Engineer: The target is the bacterial small ribosomal subunit protein bS16: MAVHLRLARTGRHKRPMYRVVAADSRKARDGRFLEILGIFDPLKEAGVPELKQERVLNWLRHGAQPTVTVRTLLRRAGVWKQFEAEKAAQKKASAKS

The starting nanobody is: QVQLQESGGGLVQPGGSLRLSCAASGRSFSDYNMSWFRQAPGKEREFVAVAHPFFGLTFYADSVQGRFTVSRDDAKNTVYLQMNSLKPEDTAVYYCAISDDDVDPEDVIYWGQGTQVTVSS

Analyst: Every structure here, and every gain, loss or tie, is a computational estimate rather than a measurement.

Engineer: Numbering sequentially along each chain, the first candidate is V103A, in the binder's CDR3. The valine only grazes target T69. What happens?

Analyst: It is predicted to bind more tightly and becomes the reference. Alanine makes no steady contact, so the contacts don't explain the gain.

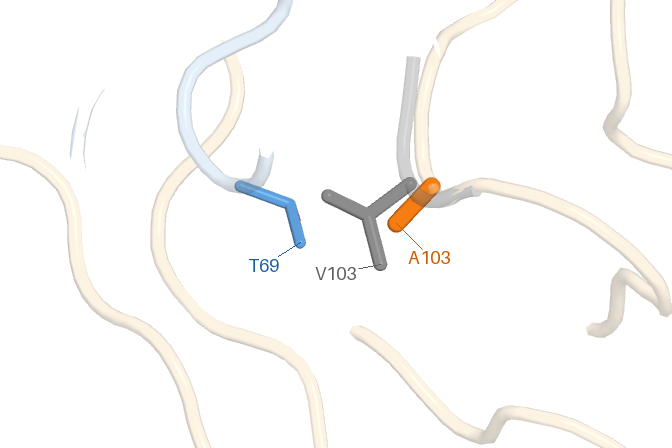
V103A near target T69, with the old side chain gray, the new one orange and target residues blue. Here and below, any dashes link polar atoms that lie close in one sampled model; the text goes by what most predictions agree on, which may be fewer bonds.

Engineer: What about D31E in CDR1? The aspartate forms a salt bridge and a backbone hydrogen bond with target R9.

Analyst: Predicted binding is about the same, so the reference stays. Glutamate keeps the backbone bond and trades the salt bridge for a hydrogen bond to target H13, while binder D104 gains a salt bridge with target R6. These changes may cancel.

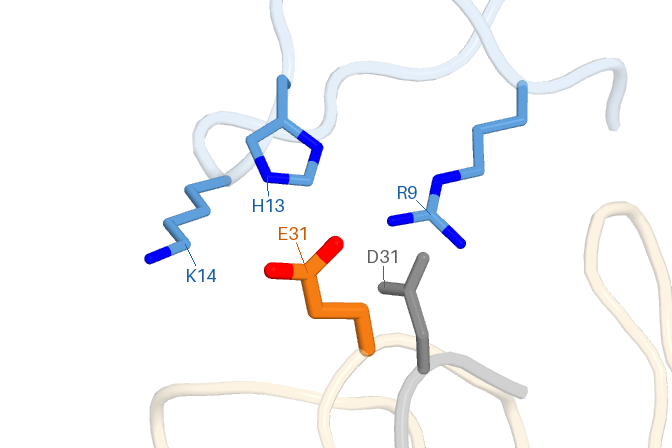
D31E with target R9, H13 and K14.

Engineer: In CDR2, L57 packs against target F40. How does L57D fare?

Analyst: It is predicted to bind far more weakly, with no reliable placement on the target. A carboxylate is probably a poor substitute for leucine against that hydrophobic ring.

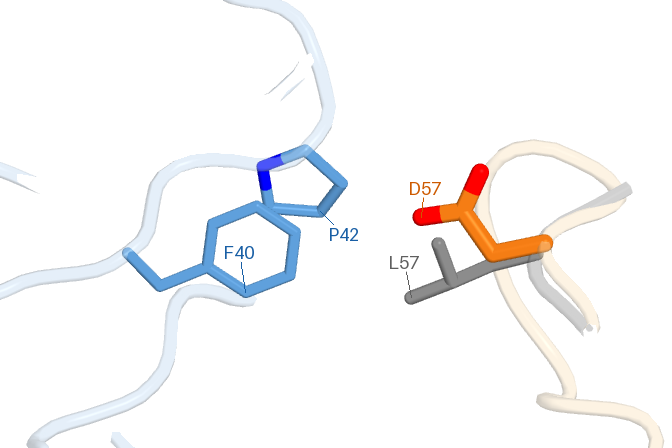
L57D overlaid on the reference pose, with target F40 and P42.

Engineer: Also in CDR2, H52 packs against target Y18 and hydrogen-bonds to it. And H52W?

Analyst: The prediction is essentially level, so histidine stays. Tryptophan keeps both interactions and reaches target L7 and T69, but binder F55 loses contact with target P16, perhaps offsetting the extra packing.

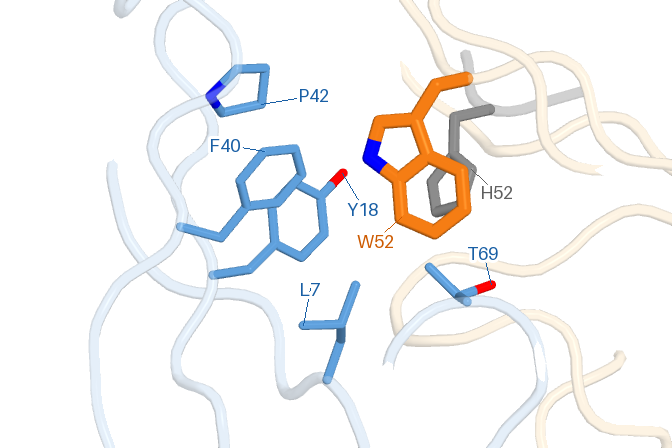
H52W among target L7, Y18, F40, P42 and T69.

Engineer: Nearby, F54 rests on target P16. What does F54L do?

Analyst: This candidate is predicted to bind more weakly. Leucine touches target P16 and P42, while binder F55 comes away from P16. An aromatic face may suit the proline ring better than a branched chain does.

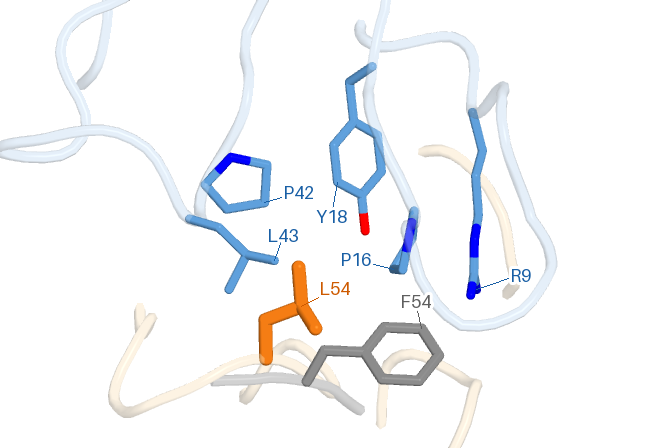
F54L with target P16, Y18, P42 and L43.

Engineer: E106, in CDR3, only brushes target H4 and S25. What about E106W?

Analyst: Much weaker binding is predicted, and the complex has no dependable arrangement. Such faint contacts hardly explain that, though the bulky ring may not fit at this edge.

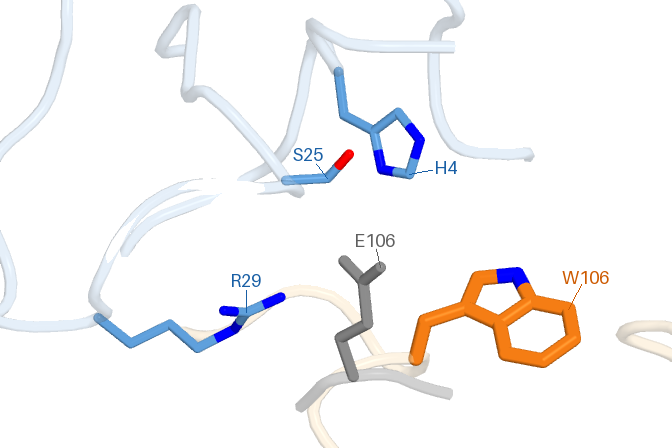
E106W overlaid on the reference pose, with target H4, S25 and R29.

Engineer: F59, in CDR2, lies against T69, T72 and L73 on a target helix. How does F59Q compare?

Analyst: It is predicted to bind far more weakly, and its position becomes uncertain. Polar, flexible glutamine probably cannot cover the threonine methyl groups and the leucine as the ring does.

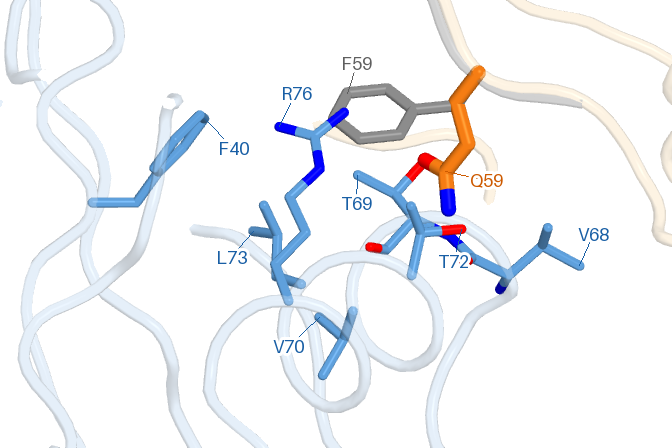
F59Q overlaid on the reference pose, with target T69, T72 and L73.

Engineer: Back to D31, with its salt bridge and backbone bond to target R9. What about D31W?

Analyst: The prediction is for much weaker binding, without a trustworthy pose. Since glutamate is tolerated even without that salt bridge, the likely trouble is added bulk or lost negative charge.

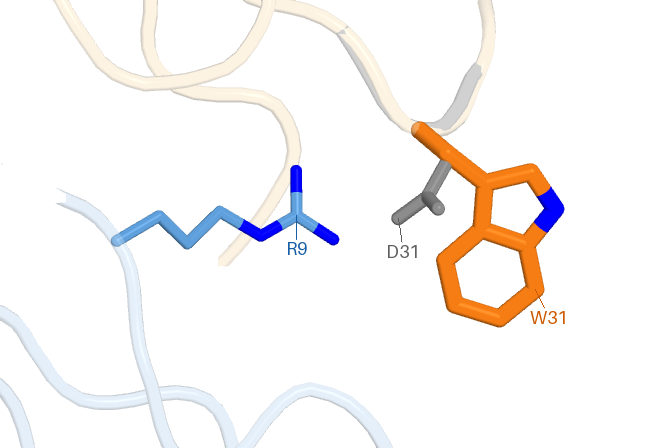
D31W overlaid on the reference pose, with target R9.

Engineer: In CDR3, D102 packs against target L7 and T67, and hydrogen-bonds to the L7 backbone, T67 and T69. What does D102Q give?

Analyst: It is predicted to bind far more weakly, with no settled binding mode. Glutamine can hydrogen-bond, but it is longer and neutral, so it probably cannot reproduce that network.

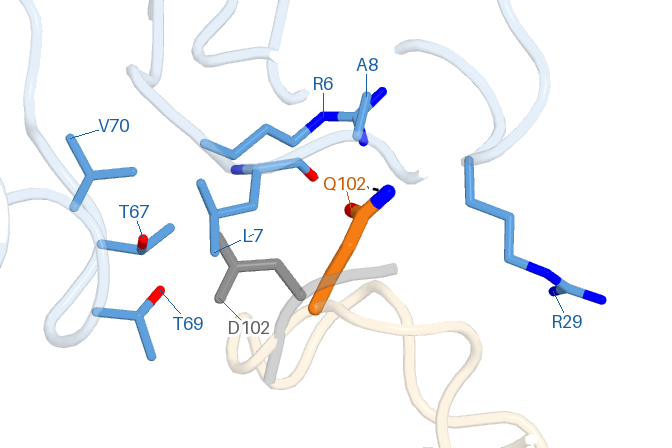
D102Q with target R6, L7, T67 and T69.

Engineer: And D102A, replacing the same hydrogen-bonding aspartate with something smaller?

Analyst: Binding is expected to be much weaker, and the placement is unreliable. A methyl group accepts no hydrogen bonds, which suggests that merely fitting the space is not enough.

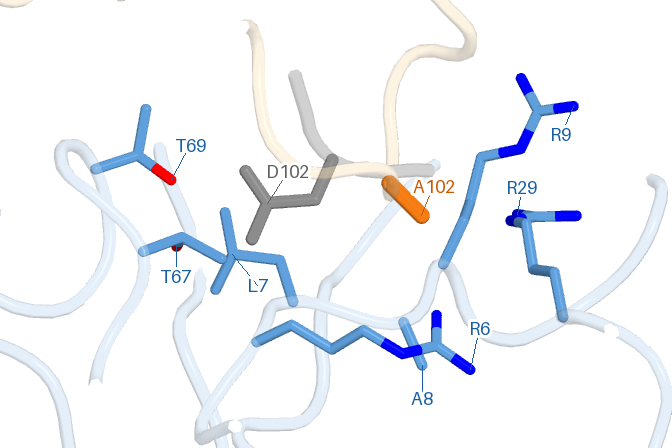
D102A with target R6, L7, T67 and T69.

Engineer: How about D102R, reversing the charge beside target L7 and T67?

Analyst: That is also predicted to bind far more weakly, with no convincing complex. Arginine donates hydrogen bonds where aspartate accepts them, and would probably bring positive charge near target R6.

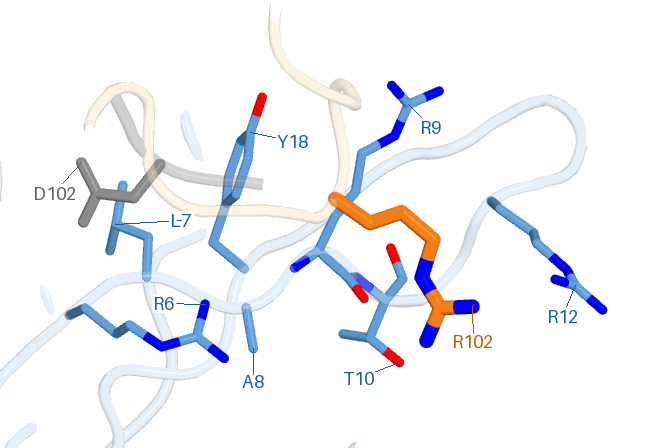
D102R overlaid on the reference pose, with target R6, L7, R9 and R12.

Engineer: D100, also in CDR3, makes only glancing contact with target R9. What happens with D100R?

Analyst: Tighter binding is predicted, so the reference now carries V103A+D100R. The arginine also only skims R9, and like charges should repel, so the contacts leave this gain unexplained.

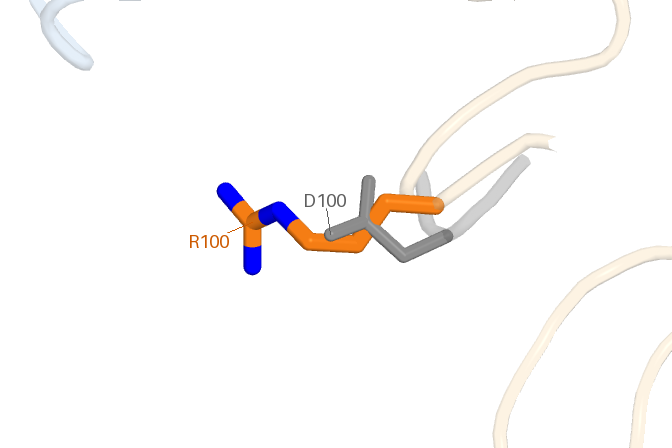
D100R, with no target residue close enough to be drawn.

Engineer: In this reference, E106 lightly touches target H4, S25 and R29. What about E106S?

Analyst: It is predicted to bind about as tightly, and the reference holds. Serine just grazes target S25 and A28, so the negative charge here seems dispensable.

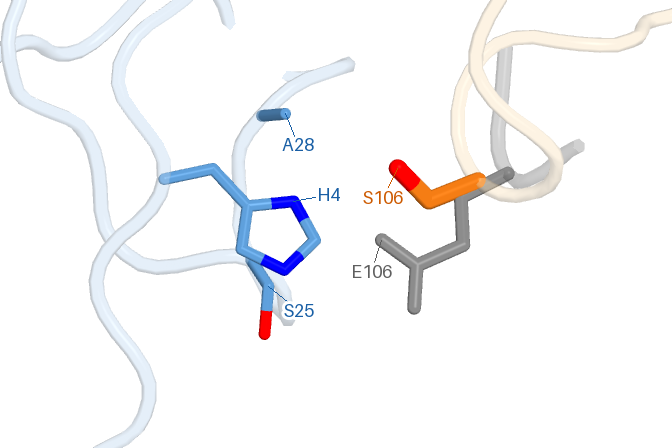
E106S with target H4, S25 and A28.

Engineer: In CDR2, F55 now packs against target L43. How does F55V do?

Analyst: It is predicted to bind more tightly, and the swap joins the reference. Valine contacts target P16 and P42 as well as L43. The compact side chain probably nestles among them more easily than the ring.

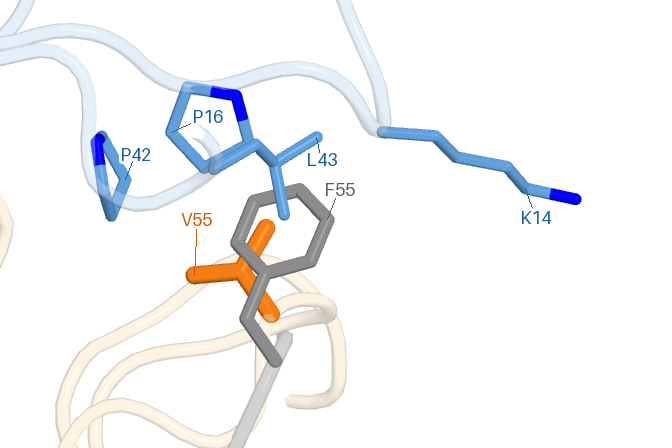
F55V with target K14, P16, P42 and L43.

Engineer: E106 now has faint contacts with target H4, R6, S25 and R29. And E106D?

Analyst: Predicted binding hardly moves, so glutamate stays. Aspartate still brushes target H4, S25 and R29. Taken with serine and tryptophan, this suggests that size matters more than charge here.

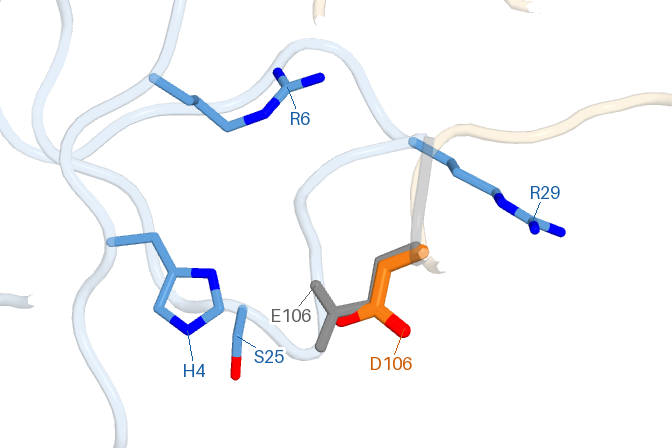
E106D with target H4, R6, S25 and R29.

Engineer: D102 now packs against target R6, L7 and T67, and hydrogen-bonds to the L7 backbone and T67. What does D102Y do?

Analyst: It is predicted to bind much more weakly, with the docking left in doubt. Every replacement tried here fares similarly, which points to a need for the short carboxylate itself.

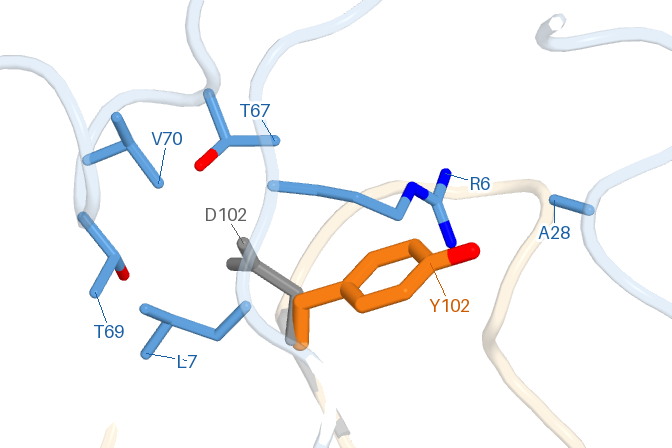
D102Y overlaid on the reference pose, with target R6, L7, T67 and T69.

Engineer: L57 currently sits against target F40 and P42. What about L57K?

Analyst: Far weaker binding is predicted, despite new contacts. Lysine keeps both partners, adds target E45 and hydrogen-bonds to the target backbone at P42, K44 and E45. Elsewhere, binder N33 bonds to target Y18, binder P53 meets target P16, and binder F59 meets target F40. But binder V55 loses target P16, P42 and L43. As with aspartate, a charge seems unsuited to this hydrophobic patch, and here it appears to shift the loop.

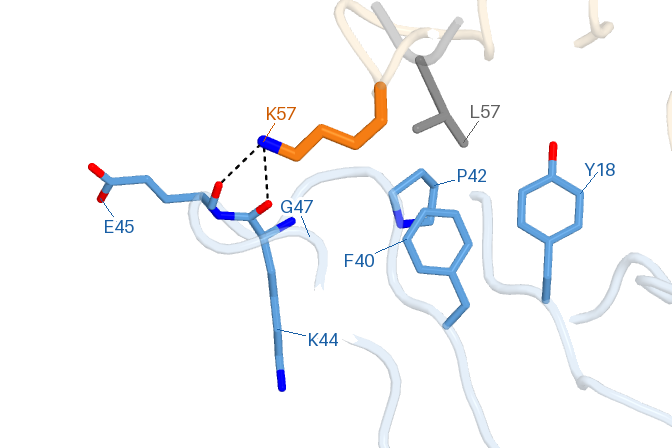
L57K with target F40, P42, K44 and E45.

Engineer: Which design comes out best?

Analyst: V103A+D100R+F55V, which is predicted to bind far more tightly than the start, with a confidently modelled interface. Its sequence is: QVQLQESGGGLVQPGGSLRLSCAASGRSFSDYNMSWFRQAPGKEREFVAVAHPFVGLTFYADSVQGRFTVSRDDAKNTVYLQMNSLKPEDTAVYYCAISRDDADPEDVIYWGQGTQVTVSS

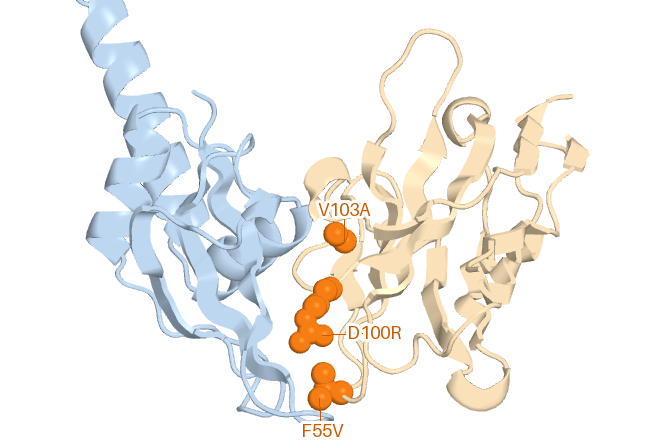
The final complex, with the target pale blue, the binder pale orange and the side chains that differ from the start as orange spheres.

Engineer: So what does this target want from a binder?

Analyst: The predictions favor hydrophobic packing from CDR2: an aromatic at 54 against target P16, compact valine at 55 among target P16, P42 and L43, leucine at 57 on target F40 and P42, and phenylalanine at 59 on the target helix. Histidine or tryptophan at 52 serves target Y18.

They also favor well-placed acids, above all binder D102, bonded to the target's L7 backbone and T67, along with an acid at 31 near target R9. Binder D62 pairs with target R71 and R75, binder D107 pairs with target R6, and binder F47 packs against target V68, though no swap tests those. Alanine at 103 and arginine at 100 are preferred for reasons the contacts don't reveal.

The predictions argue against replacing binder D102, putting a charge at 57, leucine at 54 or glutamine at 59, and placing tryptophan at 31 or 106.